Student: The target is a bacterial DUF4844 domain-containing protein, and its site is an acidic helical surface bordered by loops. The binder is a 93-residue minibinder.

Target sequence: MPHQAAAECLSRLMGQDHFAVDPATIYTGVHDPRERLAMNARFDRALAALRDAARDGATPRTCLDLIDRHLAGFARVELDTEDAERVAECFEMAMDCLGIESSEGVLNRWLYGFDL

Starting binder: MSRENAERAARPMLDRALRVVERLGDVEAAIYSIARFALPGPSRRRFYEDPELFDRIAEKLARAREPGLPEEERERLRRELIELIIEVLERYR

Predicted structure:
Amino acid sequence: MPHQAAAECLSRLMGQDHFAVDPATIYTGVHDPRERLAMNARFDRALAALRDAARDGATPRTCLDLIDRHLAGFARVELDTEDAERVAECFEMAMDCLGIESSEGVLNRWLYGFDL
Amino acid sequence: MSRENAERAARPMLDRALRVVERLGDVEAAIYSIARFALPGPSRRRFYEDPELFDRIAEKLARAREPGLPEEERERLRRELIELIIEVLERYR
Repeated sequence: MPHQAAAECLSRLMGQDHFAVDPATIYTGVHDPRERLAMNARFDRALAALRDAARDGATPRTCLDLIDRHLAGFARVELDTEDAERVAECFEMAMDCLGIESSEGVLNRWLYGFDL
Repeated sequence: MSRENAERAARPMLDRALRVVERLGDVEAAIYSIARFALPGPSRRRFYEDPELFDRIAEKLARAREPGLPEEERERLRRELIELIIEVLERYR
């Protein structure tokens, strides 16, 4: 039952424009429309993988490993600070769907380049 | 956590908090944003329930948004906020 609710939560995140301007969170959006489309598609692929893993009853560790792999596709060094923070926020929303309270360093290492 | 890593992380965390205050005028939202990427969920909740550190950071963020703040005072507040953020990371990591 909890993994079906997680999958439904992840499905609701899919297909949204996560990288448009978001006044509620001060995010000013990805400027280049092609980059914005690619980033949304990449996050949708991550969400689909996590949704499928949740339906299969994957452990939190397995889900974090999936997040880690998909974060690698966002090429942190090519993102400005606000865009990188938005990517991390998106994966936190996915973690919330999965009931995962700690990324165990996955987000911190990607975002800052070191453990906290 | 090494002190060096905490100092390196505190700068972008403060920069984000100051952007939140400037753009939204919401000091509490800014503080919530500070811990979001640095602390796991249980640690974030413990920080949010610590009124001493929370209120000290809130007071300084509120002062930092004042129009016409002299550059020397802005720099002092920034240094003080960095130390408070480091204290949060050391206590709640």

How do they meet?

Tutor: Every structure and outcome we discuss is computed, not measured. The binder's first helix runs past target I26, E82, E85, Y112 and F114. Its second helix faces target E89, E92 and L111, and its third begins beside target E101. Each variant is built on and compared with the baseline, the best design so far.

Student: Binder P67 is in a loop with no lasting target contact. What's the predicted effect of P67S on binding?

Tutor: Neutral. Serine doesn't engage the target either, which probably explains it. The baseline keeps proline.

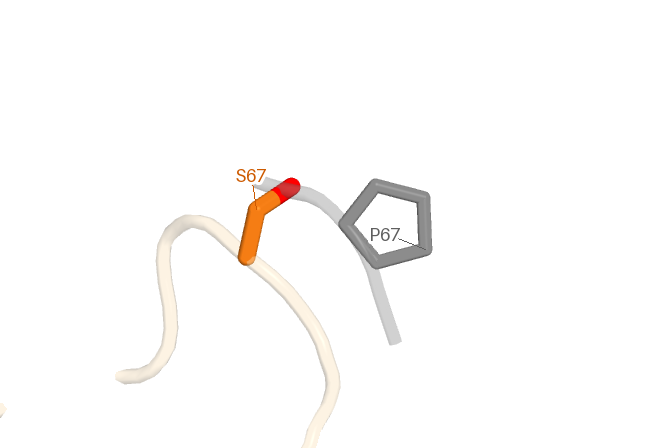
P67S, with no target residue near enough to draw; close-ups show old side chains in gray, new ones in orange and target residues in blue. In every panel, a dashed line is a polar contact in that particular model; the description keeps to bonds found in a majority of the models.

Student: In binder helix 2, F37 rests against target A88, E89 and L111, while E90 in helix 5 has no regular partner. Would F37Y+E90A disrupt modelled binding?

Tutor: Yes, it's predicted to weaken, and no reliable arrangement of the complex emerges. Tyrosine's hydroxyl may suit that spot poorly, though E90A could contribute.

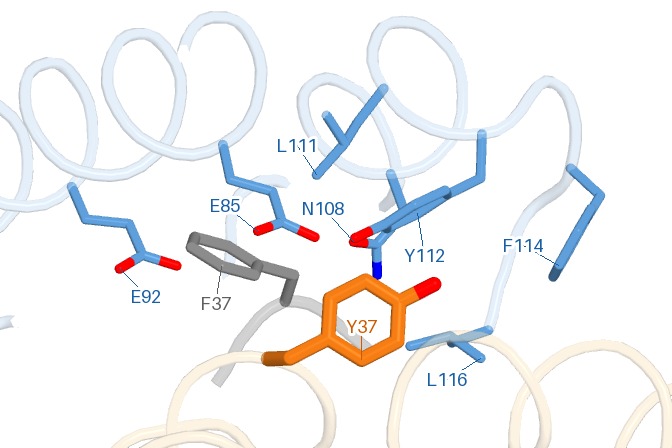
F37Y among target E85, E92, N108, L111, Y112, F114 and L116.

Student: In binder helix 1, R8 touches target F114, and R16 forms salt bridges with target E85 and E89. Tell me whether R8S+R16E affects predicted binding.

Tutor: It seems to: computed binding weakens, and the binder's placement is uncertain. Glutamate facing glutamates would plausibly be repelled, but I can't separate that from R8S.

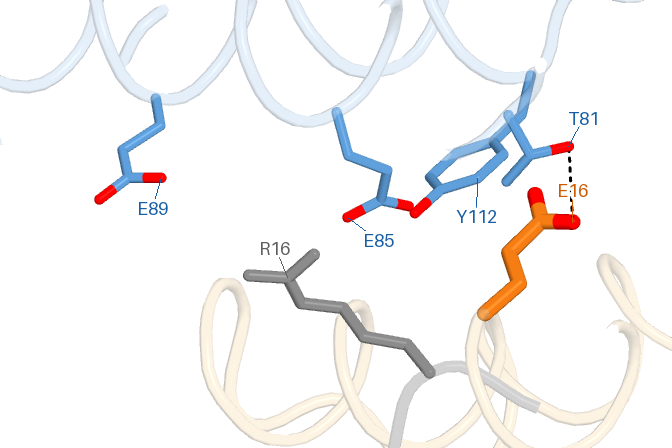
R16E beside target T81, E85, E89 and Y112.

Student: Binder R23 touches target I26 and pairs with E82, while binder R36 pairs with target E89 and E92. Is R23K+R36L likely to strengthen modelled binding?

Tutor: No, it's expected to weaken it. Without a trustworthy structure, I can't tell which substitution is responsible.

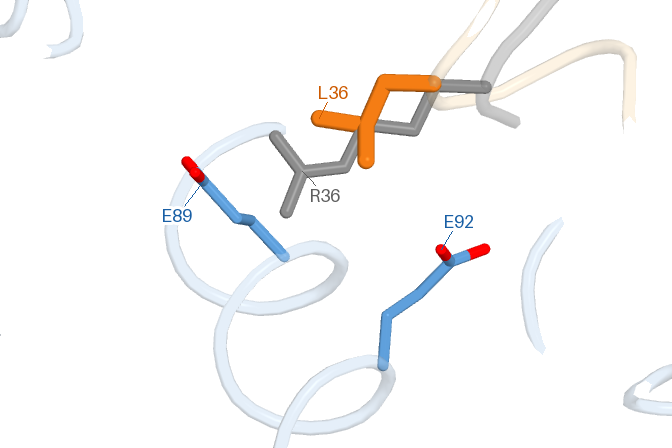
R36L facing target E89 and E92.

Student: Binder M1 lies against target L116, and R19 in binder helix 1 bridges target E82 and E85. Assume M1W+R19Y is introduced. Is binding predicted to drop?

Tutor: Yes, it's predicted to drop. The new contacts are unresolved, but losing a positive charge between two acids could hurt, as could a bulky terminal tryptophan.

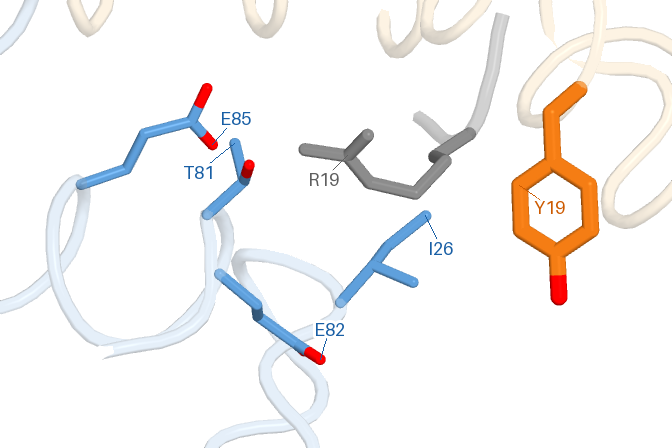
R19Y near target I26, T81, E82 and E85.

Student: Binder N5 hydrogen-bonds to the backbone of target D115, and binder R16 pairs with target E85 and E89. What's the computed effect of N5R+R16K?

Tutor: Negative. The complex is too uncertain to read. Lysine keeps the charge, so arginine's reach may matter at 16, unless N5R is the cause.

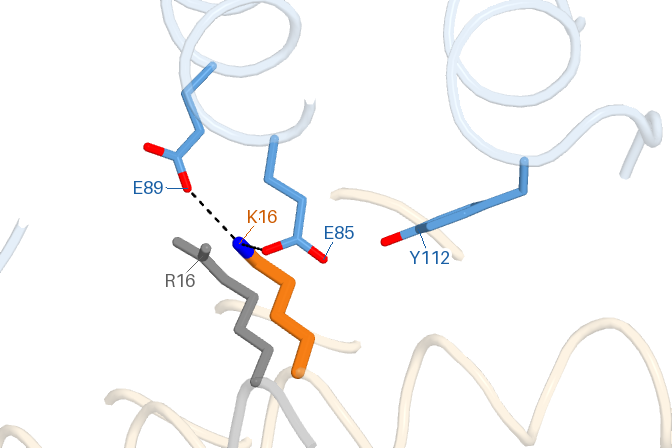
R16K beside target E85, E89 and Y112.

Student: Binder F37 touches target A88, E89 and L111, and the binder's terminal R93 touches target L116 and hydrogen-bonds to its backbone. Would F37H+R93W disrupt predicted binding?

Tutor: Yes, modelled binding suffers, with no dependable placement. Histidine is more polar than phenylalanine, and tryptophan lacks arginine's charge, so either might be costly. The starting design remains the baseline.

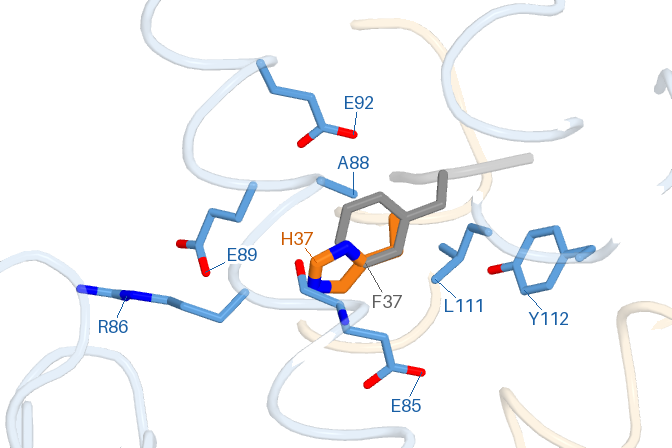
F37H among target E85, A88, E89, L111 and Y112.

Student: Binder M13, in helix 1, grazes target Y112 and L116. G41, opening binder helix 3, shares a backbone hydrogen bond with target E101. Does M13L+G41K affect modelled binding?

Tutor: It seems to: predicted binding improves greatly. L13 only brushes target Y112. K41 keeps the backbone bond, lies against target E101 and adds a salt bridge to target D96, while binder F37 loses contact with target A88. Reaching an unused acid is the likeliest gain, though the substitutions aren't separated. Both enter the baseline.

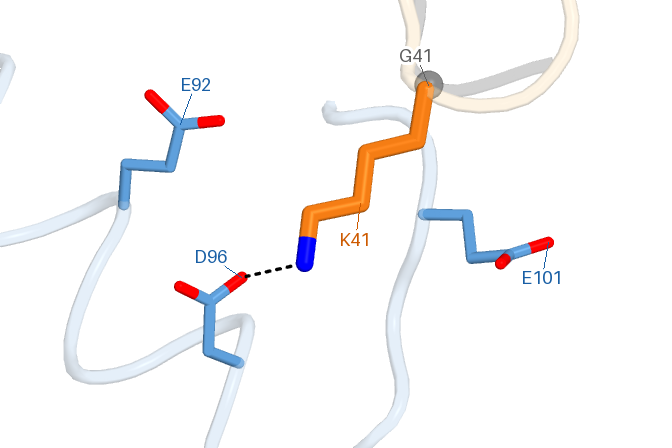
G41K with target E92, D96 and E101.

Student: P12, in binder helix 1, rests on target Y112. Is P12L likely to strengthen predicted binding?

Tutor: Yes, it's expected to. Leucine touches both Y112 and F114 of the target, although binder N5 loses its bond to target D115. It probably covers the aromatic patch better, and replacing proline may steady the helix. L12 is carried forward.

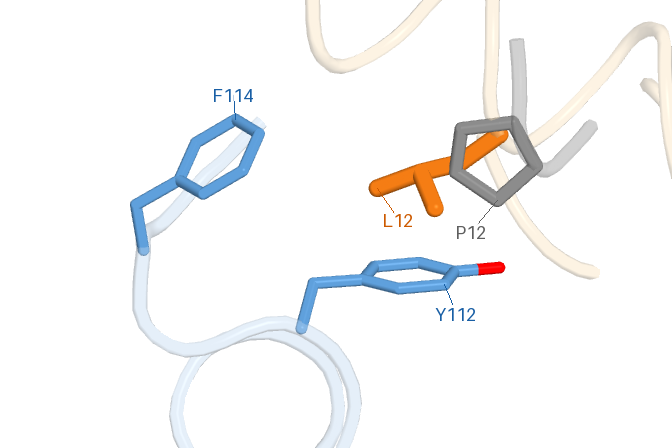
P12L against target Y112 and F114.

Student: A38, in binder helix 2, skims target L116, and binder K41 engages target D96 and E101. Suppose we introduce A38H+K41R. Is binding predicted to drop?

Tutor: Yes, it's predicted to drop sharply. H38 meets target N108, Y112 and L116. R41 keeps the salt bridge and backbone bond but no longer nestles against target E101. Elsewhere, binder N5 and F37 gain contacts, while binder A9 loses target L116. Histidine may crowd that corner; added contacts needn't mean a better fit.

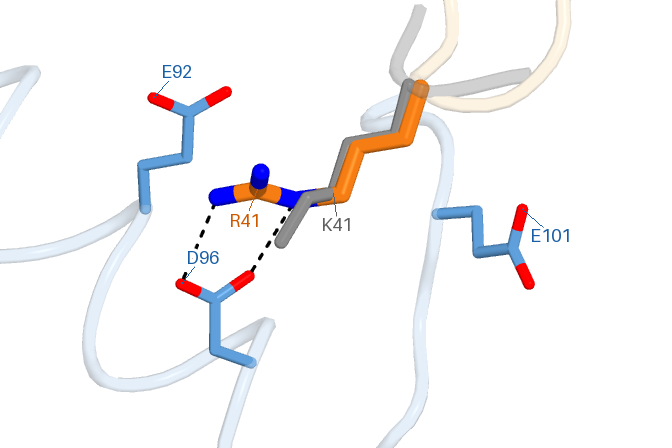
K41R with target E92, D96 and E101.

Student: Binder R19 bridges target E82 and E85. What's the predicted effect of R19K?

Tutor: Negative. Lysine holds only target E82. Binder A9 also loses target L116, though binder R45 picks up target E101. Arginine's broad guanidinium group probably spans the two acids better than lysine's amine.

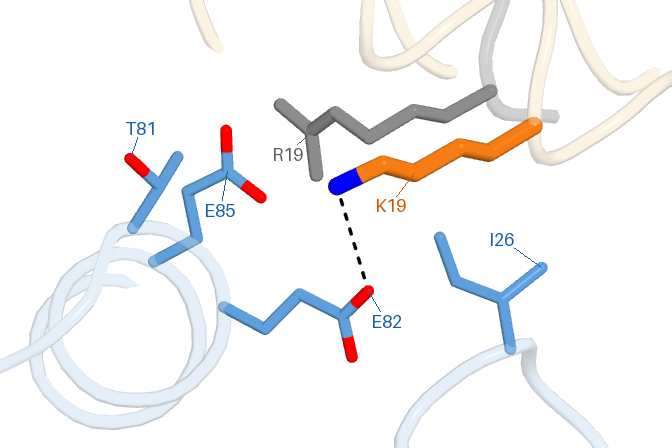
R19K near target I26, T81, E82 and E85.

Student: Binder L12 covers target Y112 and F114, and binder R16 pairs with target E85 and E89. Would L12R+R16K disrupt computed binding?

Tutor: Yes, the predicted disruption is severe. R12 keeps target Y112 and bonds to the backbone of L111, but leaves F114 and approaches the target's positive R76. K16 touches target I26 and keeps E85 but loses E89. Repulsion and a missing salt bridge may both contribute.

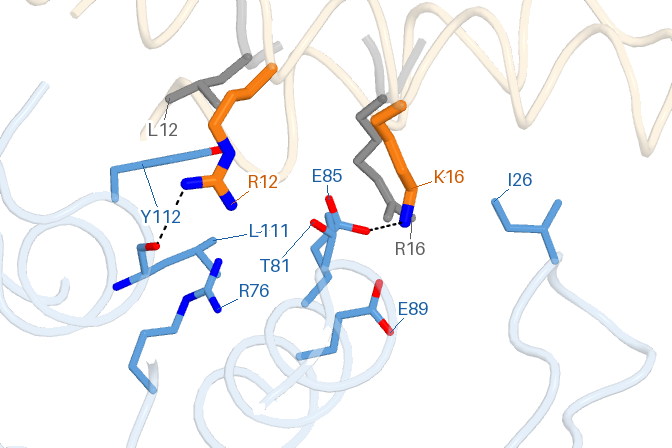
L12R+R16K among target I26, R76, E85, E89, L111 and Y112.

Student: In this baseline, binder R23 touches target I26, bonds to its backbone and pairs with E82. Binder R36 pairs with target E89. Tell me whether R23K+R36H affects predicted binding.

Tutor: It appears to: modelled binding weakens greatly. K23 merely touches target I26, and H36 trades its salt bridge for contact with target E92. New interactions from binder R8 and R45 don't compensate. I suspect the lost polar bonds at 23, though that substitution isn't isolated.

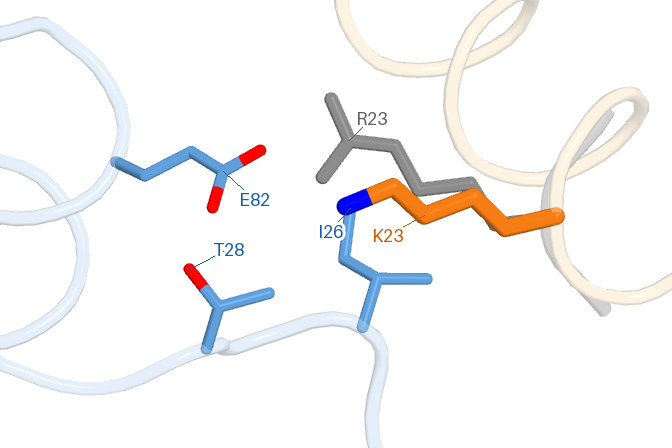
R23K beside target I26, T28 and E82.

Student: Binder N5 now touches target F114, and binder K41 engages target D96 and E101. Is N5R+K41G likely to strengthen modelled binding?

Tutor: No, it's predicted to weaken it a great deal. R5 keeps target F114 and bonds to the backbone of D115, but G41 retains only its backbone bond. Among other shifts, binder R19 loses target E82. With L13 still present, this supports a role for the lysine, although N5R clouds the comparison.

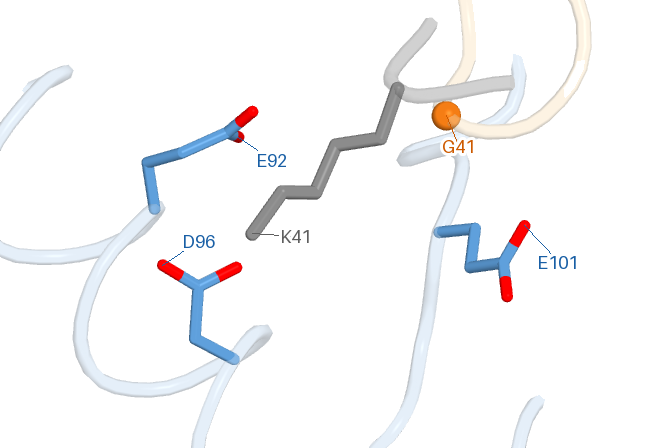
K41G with target E92, D96 and E101.

Student: Binder R16 pairs with target E85 and E89, and binder R36 with that same E89. Given R16K+R36Q, is binding predicted to drop?

Tutor: Yes, a steep drop is predicted. K16 touches target E85 without a salt bridge, and Q36 hardly reaches E89 or E92. Binder F37 and R45 gain contacts, but leaving those central acids short of partners probably outweighs that.

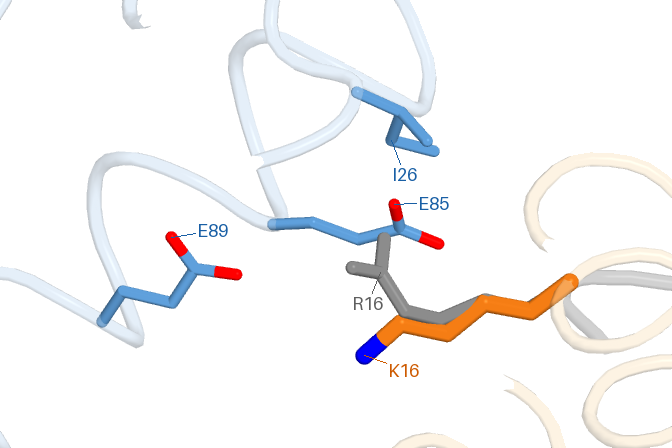
R16K near target I26, E85 and E89.

Student: P42, early in binder helix 3, sits against target E101. What's the computed effect of P42I?

Tutor: Negative, and strongly so. Isoleucine scarcely meets target E101, and binder P40 loses target S102. Proline's rigid ring probably shapes this turn to fit the target loop.

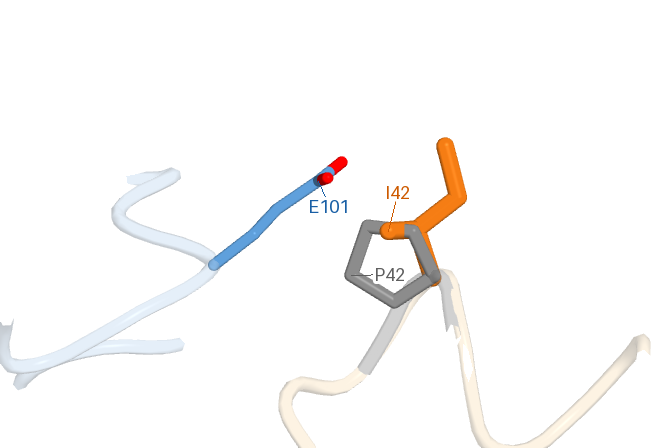
P42I beside target E101.

Student: Binder L12 covers target Y112 and F114, and binder F37 touches target E85, E89 and L111. Would L12A+F37V disrupt modelled binding?

Tutor: Yes, it's predicted to fall heavily. Each new residue touches only target Y112, and binder A9 loses target L116. The smaller side chains probably leave the interface underfilled. The baseline is still M13L+G41K+P12L.

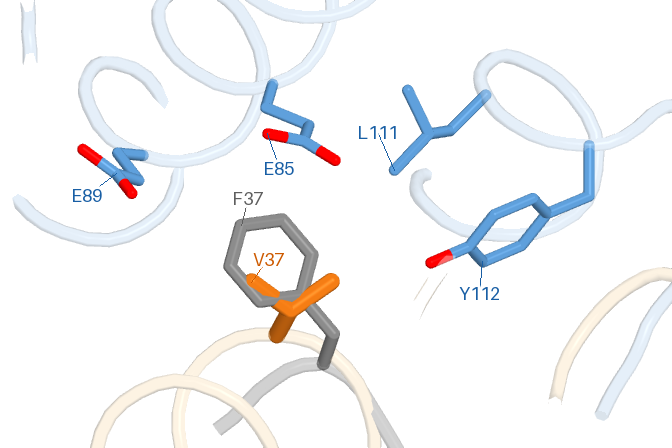
F37V among target E85, E89, L111 and Y112.

Student: In binder helix 2, Y32 has no persistent target contact, and R36 pairs with target E89. Tell me whether Y32E+R36F affects predicted binding.

Tutor: It seems to: computed binding improves. E32 has no regular partner either, while F36 lies against target E89 and E92. Binder R8 gains a hydrogen bond to the backbone of target Y112, and binder R16 reaches target I26. The ring may cover the glutamates' nonpolar stems well enough to replace a salt bridge, though E32 could act indirectly. Both join the baseline.

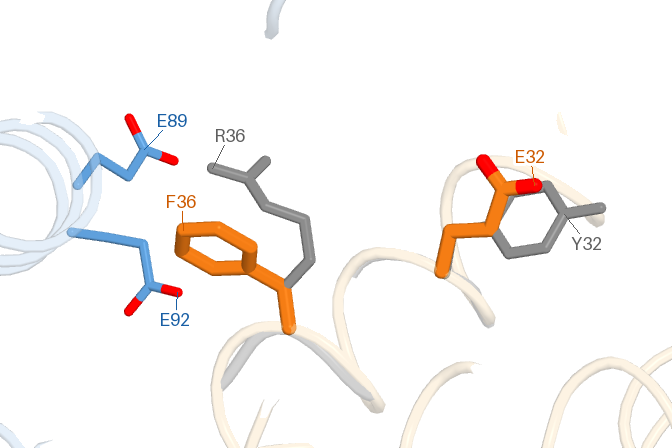
Y32E+R36F with target E89 and E92.

Student: Which design is best overall?

Tutor: The one carrying P12L+M13L+Y32E+R36F+G41K. It's predicted to bind far better than the start, with a confidently modelled interface.

Final binder: MSRENAERAARLLLDRALRVVERLGDVEAAIESIAFFALPKPSRRRFYEDPELFDRIAEKLARAREPGLPEEERERLRRELIELIIEVLERYR

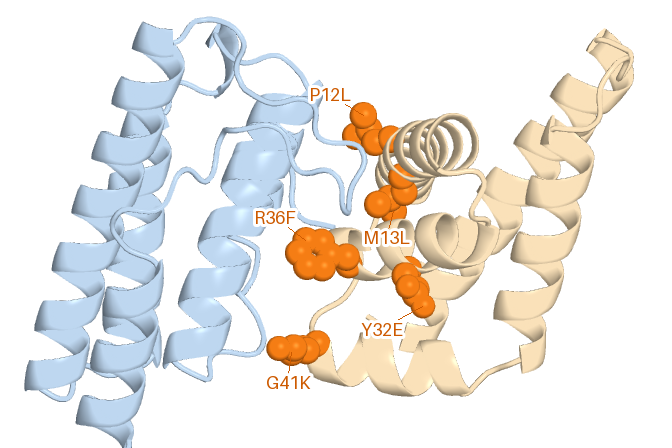
The final complex, with the target pale blue, the binder pale orange and side chains that differ from the start as orange spheres.

Student: So what does this target want from a binder?

Tutor: The predictions favor well-placed positive charges: binder arginines at 16, 19 and 23 facing target E82, E85 and E89, and lysine at 41 reaching target D96. They also favor substantial nonpolar side chains, with binder L12 over target Y112 and F114, binder F37 against target L111, and binder F36 across target E89 and E92. Proline suits binder position 42, beside the target's E101 loop.

They disfavor lysine in place of those three arginines, a positive charge at 12 near target R76, a smaller or more polar residue at 37, and possibly bulk at 38. The evidence is cleanest at binder positions 12, 19 and 42, where single substitutions shift the prediction; the other preferences are inferred from paired ones.